How does a small protein grip a surface where greasy side chains lie among charged and polar ones, next to a strand whose backbone can take hydrogen-bond partners? That was the problem posed by this site on the bacterial endoribonuclease YoeB.

The target sequence: MRSIVFDPKAFQQFNTWAIEDKKVYQKIVKLINDILRQPFSGIGKPEPLKSNLSGYWSRRITDEHRLVYRVNDSEIIIISCKFHYDTLGF

The starting design, a 66-residue minibinder: DDEYDKFKPAIMIFRYDKKNGKYVVEHFEYIEKEITIQEFKDKVKKRFPDIEYNEDGFGSLTPLNQ

Predicted starting complex, target first:
């Protein structure tokens, strides 16, 4: 079973959601659970990202927000859970 | 699948990995049953009474030490 790992930015965003919008927080938790079971398919319209984010995957949290993550053999690394691409330094 | 009536929490215990500068989830338990926020807090406190609330206060309830 893979481990879930949060980059510091994603961890900050996740904790902020728990305070500011419980609905978004709960959606992120639901998505994480599904990613653990099936990293590349399932809820939230999982899609591989291209260009400067090649190798990462996205799932929809809301219309405005995405959960962006990377998968290796042992880990699921969450790098963002706020905004689609602005949180990744475009 | 984002309905307000379906409050299904998860227990997540984090550890800070100083070597890599990341937060690792040491324990993930998705609760499929709907509960209130107070019931969730009571359940966590009962199951993990040894979790210390140091200088991080309540906002850092999951143990960050190993």
């Amino acid at each position: 079973m893979r481990s879930i790992v949060f980059d510091p930015k994603a961890f900050q965003q996740f904790n902020t959601w728990a305070i500011e919008d419980k609905k978004v927080y709960q959606k992120i938790v639901k998505l994480i659970n599904d990613i653990l079971r099936q990293p590349f398919s399932g809820i939230g319209k999982p899609e591989p990202l291209k260009s400067n984010l090649s190798g990462y995957w996205s799932r929809r949290i809301t219309d405005e927000h995405r959960l962006v993550y990377r998968v290796n053999d042992s880990e699921i690394i969450i790098i963002s859970c706020k905004f689609h691409y602005d949180t990744l330094g475009f | 699948d984002d309905e307000y009536d379906k409050f299904k929490p998860a227990i997540m215990i984090f550890r800070y990995d100083k070597k890599n500068g990341k937060y690792v989830v040491e324990h993930f338990e998705y609760i499929e049953k709907e509960i209130t926020i107070q019931e969730f807090k009571d359940k966590v406190k009962k199951r993990f009474p040894d979790i210390e609330y140091n200088e991080d206060g309540f906002g850092s309830l999951t143990p960050l030490n190993q």

All structures were models, and every effect on binding was predicted from them rather than measured. Each variant carried swaps in the best binder so far, the incumbent.

The first swap, Phe7Tyr, added a hydroxyl to a loop residue resting on target Gln26. It was predicted to diminish binding. The variant could not be placed reliably, leaving the cause unclear.

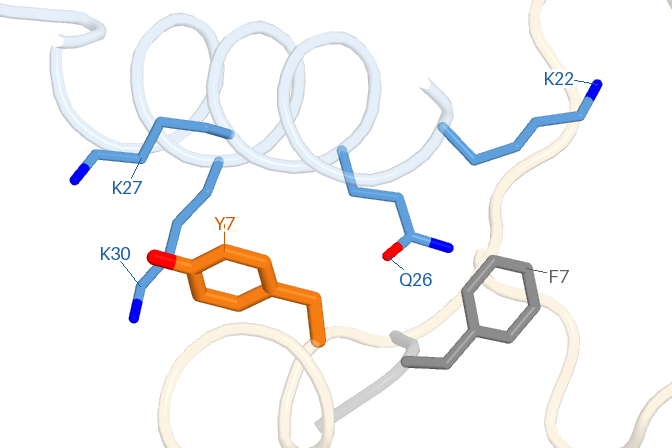
Phe7Tyr, with the old side chain gray, the new one orange, and target Lys22, Gln26, Lys27 and Lys30 blue. Here and below, any dashes link polar atoms that lie close in one sampled model; the text goes by what most predictions agree on, which may be fewer bonds.

Phe7Val replaced the same ring with a small branched side chain. Predicted binding hardly moved, and the incumbent stayed. Valine only grazed target Gln26, suggesting that the ring contributed little in this design.

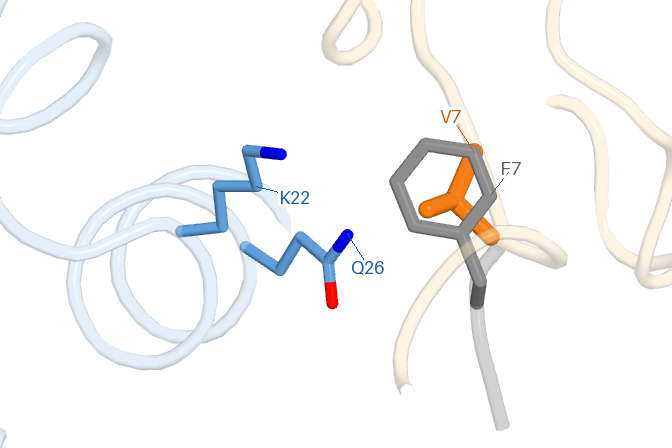
Phe7Val beside target Lys22 and Gln26.

Asp2Asn neutralized a loop residue that brushed target Lys23, while Val25Ile enlarged a strand residue that lay against target Ile4 and Phe6 and paired its backbone with the former. Together they were predicted to destabilize the complex. No dependable pose emerged; isoleucine may have crowded the paired strands, but either swap could have been responsible.

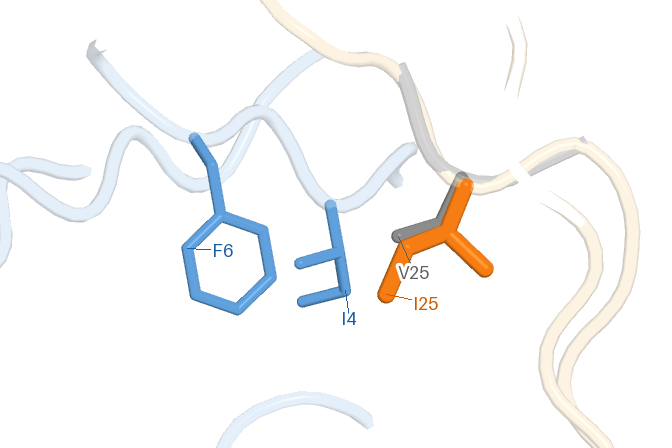
Val25Ile with target Ile4 and Phe6.

Phe7Tyr, beside target Gln26, was next combined with Phe28Leu, at a strand position covering target Ile32, Asn33 and Leu36. Modelled binding diminished, and the placement was uncertain. Since the tyrosine alone had also fared worse, the leucine's effect remained unknown.

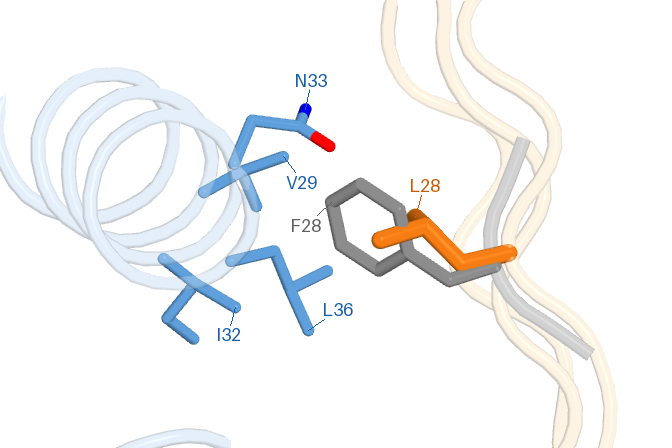
Phe28Leu with target Val29, Ile32, Asn33 and Leu36.

Thr62Val exchanged a hydroxyl for a methyl in the binder's fourth strand, at a position with no lasting target contact. The swap was predicted to boost binding and was carried forward. Valine made no lasting contact either, so any benefit may have been indirect, perhaps through its preference for strands.

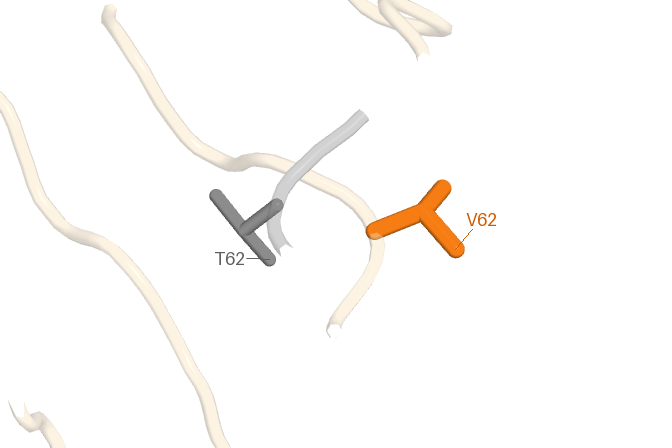
Thr62Val, with the old binder overlaid on the new pose and no target residue nearby.

In the same strand, Gly59Ala added a methyl where glycine skimmed target Tyr25. The complex was predicted to be about as stable, so the incumbent stood. The faint contact disappeared, apparently at little cost.

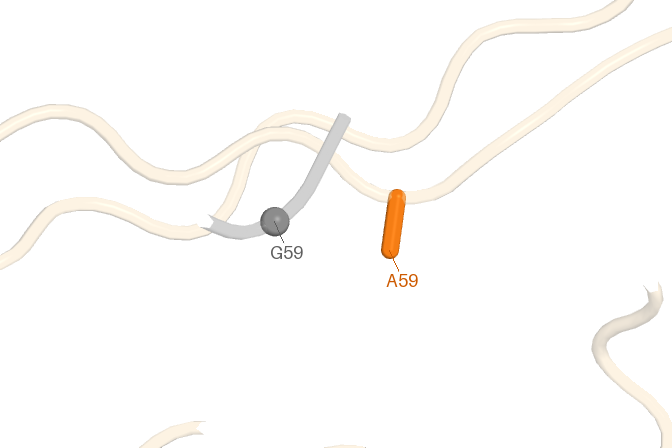
Gly59Ala, with the old binder overlaid on the new pose and no target residue in range.

Next door, Ser60Leu replaced a hydrogen-bond partner of target Asn15 with a hydrocarbon side chain. Expected binding was essentially unchanged, and serine stayed. Leucine found no consistent partner, which suggested that the hydrogen bond was dispensable.

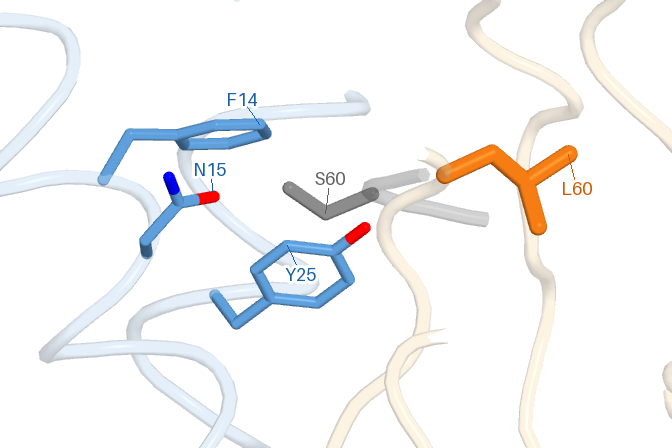
Ser60Leu near target Phe14, Asn15 and Tyr25.

Tyr23Leu altered a second-strand residue whose backbone paired with target Phe6 and whose ring lay on target Pro8 and Phe11. It was predicted to destabilize the complex severely. No reliable pose remained; the broad ring probably supported the strand pairing in a way leucine could not.

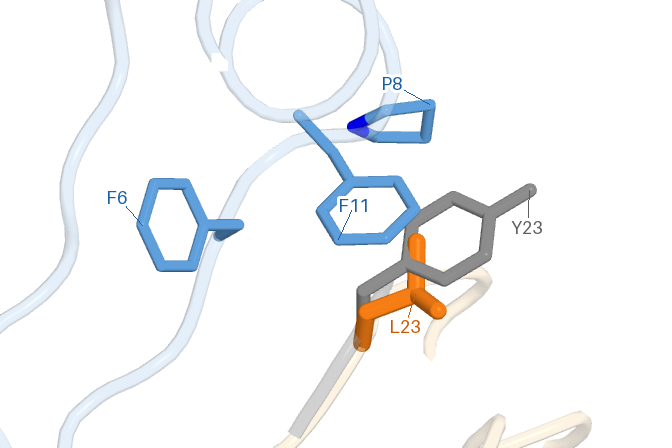
Tyr23Leu with target Phe6, Pro8 and Phe11.

Phe58Asp put a carboxylate at a loop position that nestled against target Lys22, Tyr25 and Gln26, with a backbone hydrogen bond to that tyrosine. Predicted binding diminished sharply. The variant had no trustworthy placement, plausibly because a short, strongly hydrated side chain could not replace the aromatic packing.

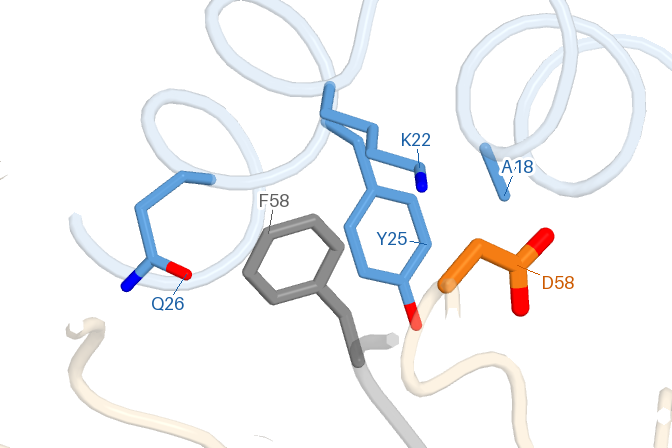
Phe58Asp, overlaid on the earlier design's pose, with target Ala18, Lys22, Tyr25 and Gln26.

Gly21Met, at a strand position just reaching target Pro8, came with Ser60Leu, which again removed the hydroxyl bonded to target Asn15. The pair left modelled binding about level and was not kept. Methionine still only brushed the proline and leucine had no steady partner, so neither seemed to add useful packing.

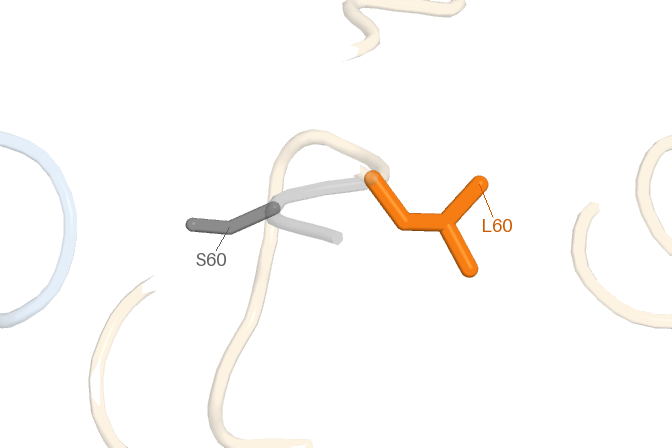
Ser60Leu, with the old binder overlaid on the new pose and no target residue close by.

Asp2Gln lengthened and neutralized a loop residue that, in this incumbent, leaned on target Lys22. The swap was predicted to diminish binding. Glutamine lost that contact, although binder Ser60 gained a hydrogen bond to target Tyr25. Both variants lacking the aspartate had fared worse, hinting that its negative charge suited the nearby target lysines.

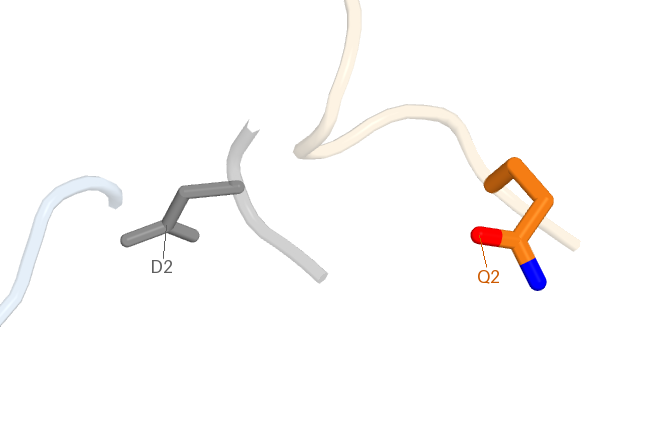
Asp2Gln, with the old binder overlaid on the new pose and no target residue within reach.

Pro63Lys replaced a fourth-strand proline that had no regular contact with the target. Predicted to stabilize the complex, this variant became the incumbent. Lysine made no steady contact itself, but binder Lys8 now met target Gln26, while binder Pro9 and the backbone of binder Ala10 engaged target Tyr25. Removing proline's backbone constraint may have let the binder settle differently.

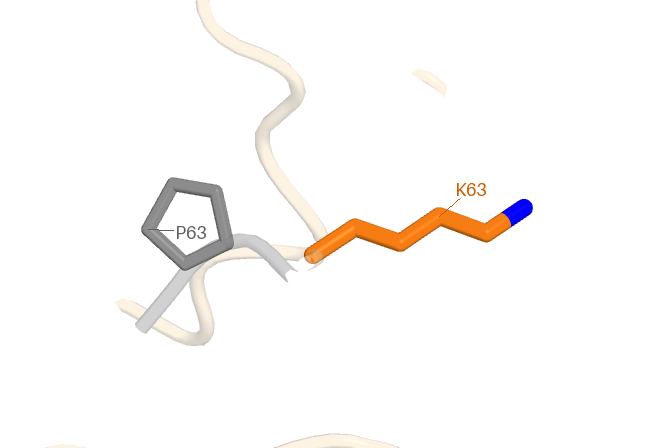
Pro63Lys, with no target residue near enough to draw.

Phe7Asp introduced a charge where the ring now lay against target Lys22 and Tyr25. Computed binding diminished greatly. Aspartate merely skimmed target Lys23 and Gln26, and the new contacts of binder residues 8 to 10 vanished, though binder Phe28 gained target Val29. The loop probably needed nonpolar bulk here to stay seated.

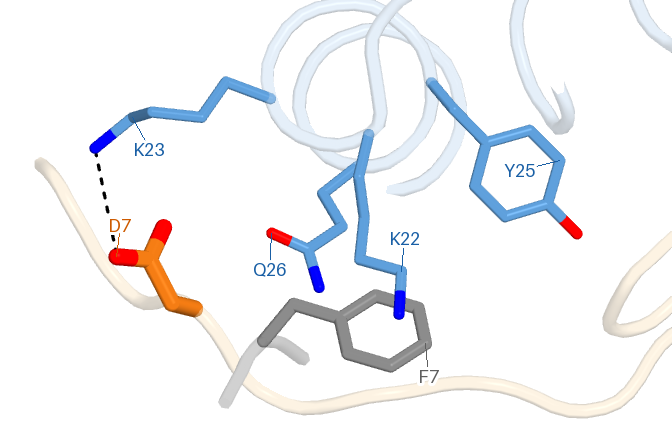
Phe7Asp with target Lys22, Lys23, Tyr25 and Gln26.

Tyr30Leu trimmed a second-strand residue spanning target Val29, Lys30 and Asn33. There was no appreciable change in predicted stability, and tyrosine was retained. Leucine kept target Val29 and Asn33, apparently enough here, even though binder Phe58 also lost its packing against target Tyr25.

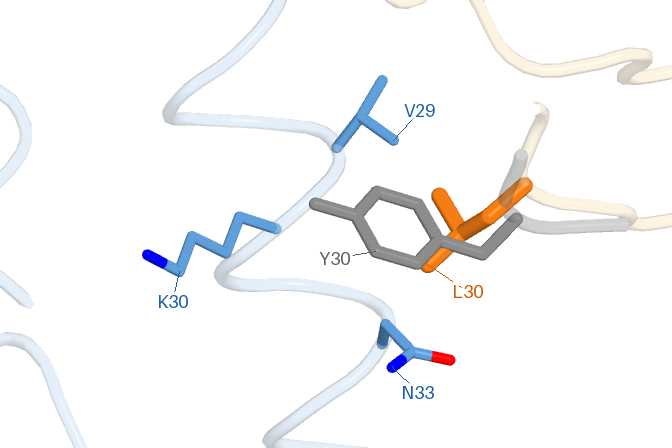
Tyr30Leu with target Val29, Lys30 and Asn33.

Phe58Glu placed a longer acid than aspartate where the ring touched target Ala18, Lys22 and Tyr25. The complex was predicted to be strongly destabilized. Glutamate still reached target Tyr25 and formed a salt bridge with target Lys22, but binder Phe7 lost that lysine and binder Lys8 lost target Gln26. A charge pair seemed a poor substitute for the ring.

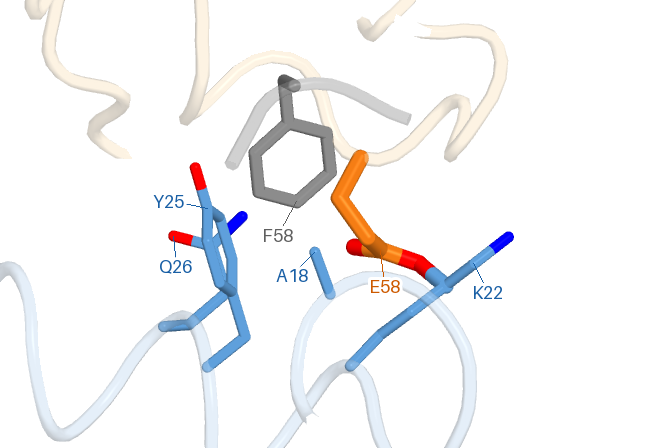
Phe58Glu, with the old binder overlaid on the new pose, beside target Ala18, Lys22, Tyr25 and Gln26.

Phe7Tyr and Ser60Leu were then combined. The phenylalanine had rested on target Lys22 and Tyr25, while the serine touched target Phe11 and hydrogen-bonded to target Asn15. The pair was predicted to boost binding greatly and entered the incumbent. Tyrosine added target Gln26, and leucine settled against target Phe11, Phe14 and Asn15, plausibly burying more nonpolar surface. Binder Asp5 gained a salt bridge to target Lys22, and binder Phe58 a backbone hydrogen bond to target Ala18. Neither swap had helped alone earlier, so the gain may have depended on their pairing, on the swaps adopted since, or on both.

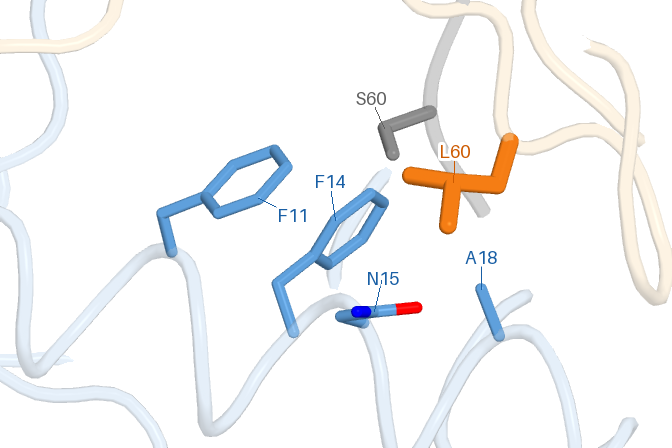
Ser60Leu with target Phe11, Phe14, Asn15 and Ala18.

Pro9Tyr put a large aromatic group in place of the loop proline lying on target Tyr25. This was predicted to diminish binding steeply. Tyrosine found no lasting contact, and the binder shifted: its Asp5 and Tyr7 let go of target Lys22, while its Glu3 came near target Asp34 and Arg37. Proline's compact, rigid ring had probably held the loop in register.

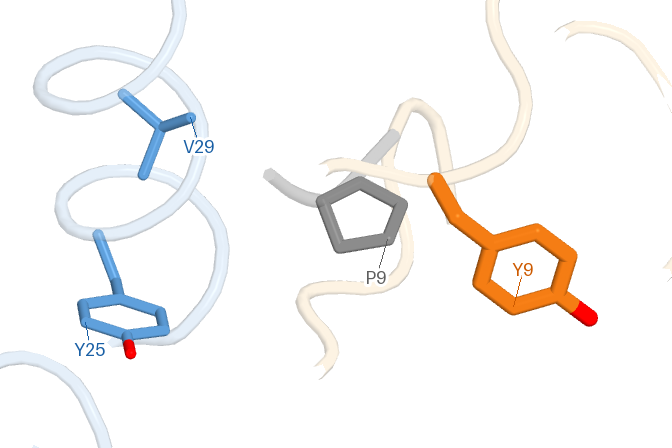
Pro9Tyr with target Tyr25 and Val29.

Asn20Lys, at a loop position without a steady partner, accompanied Tyr30Leu, where the ring covered target Val29, Lys30 and Asn33. These swaps were predicted to destabilize the complex and were dropped. Lysine formed a salt bridge with target Glu75, but leucine held only target Asn33, and contacts with target Ile19 and Asp21 were lost elsewhere. Tyr30Leu had been neutral in a different incumbent, so neither swap could be singled out.

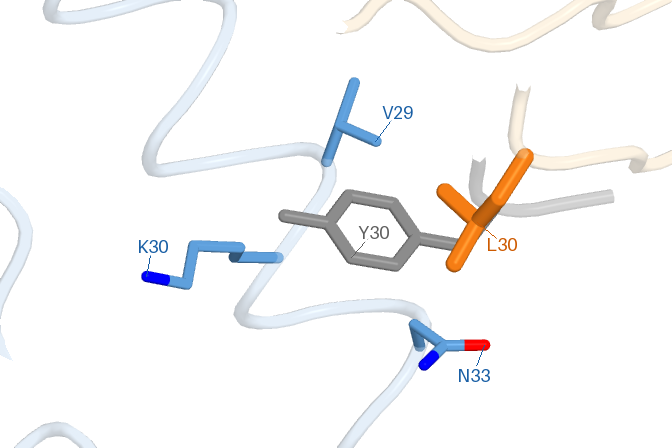
Tyr30Leu in the double variant, with target Val29, Lys30 and Asn33.

The best design overall carried Phe7Tyr, Ser60Leu, Thr62Val and Pro63Lys. Its interface was modelled with confidence, and the four swaps together were predicted to boost binding far beyond the start.

Its sequence: DDEYDKYKPAIMIFRYDKKNGKYVVEHFEYIEKEITIQEFKDKVKKRFPDIEYNEDGFGLLVKLNQ

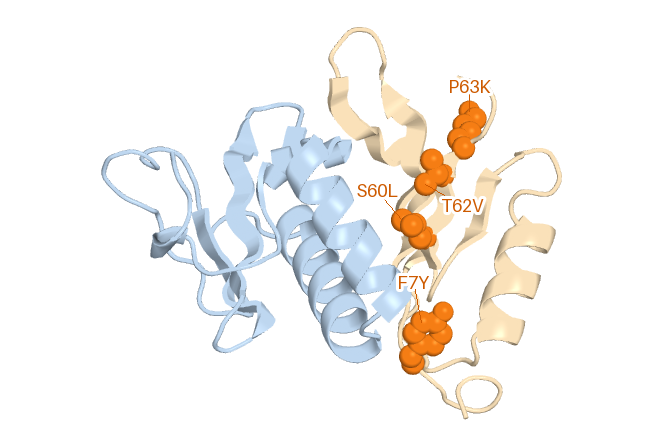
The final complex, with the target pale blue, the binder pale orange and the changed side chains as orange spheres.

The predictions favored a binder that paired a strand with the target's and covered the neighboring helices with nonpolar side chains. Binder Tyr23 and Val25 supplied the backbone bonds to target Phe6 and Ile4, with a ring preferred to leucine at position 23. Binder Met12, Phe14, Leu60 and Val62 covered the aromatic patch of target Phe6, Phe11 and Phe14. Binder Phe28 and Tyr30 lay along the helix bearing target Asn33, with leucine tolerated at position 30 as a single swap.

Around target Lys22 and Tyr25, the models favored phenylalanine at binder position 58, proline at 9 and an uncharged residue at 7, ultimately tyrosine in company with Leu60. They also preferred aspartate at binder position 2, valine at 62 and lysine over proline at 63. The changes to avoid were acids at binder positions 7 and 58, despite the nearby target lysines, along with leucine at 23 and tyrosine at 9. New salt bridges did not make up for lost packing in these models.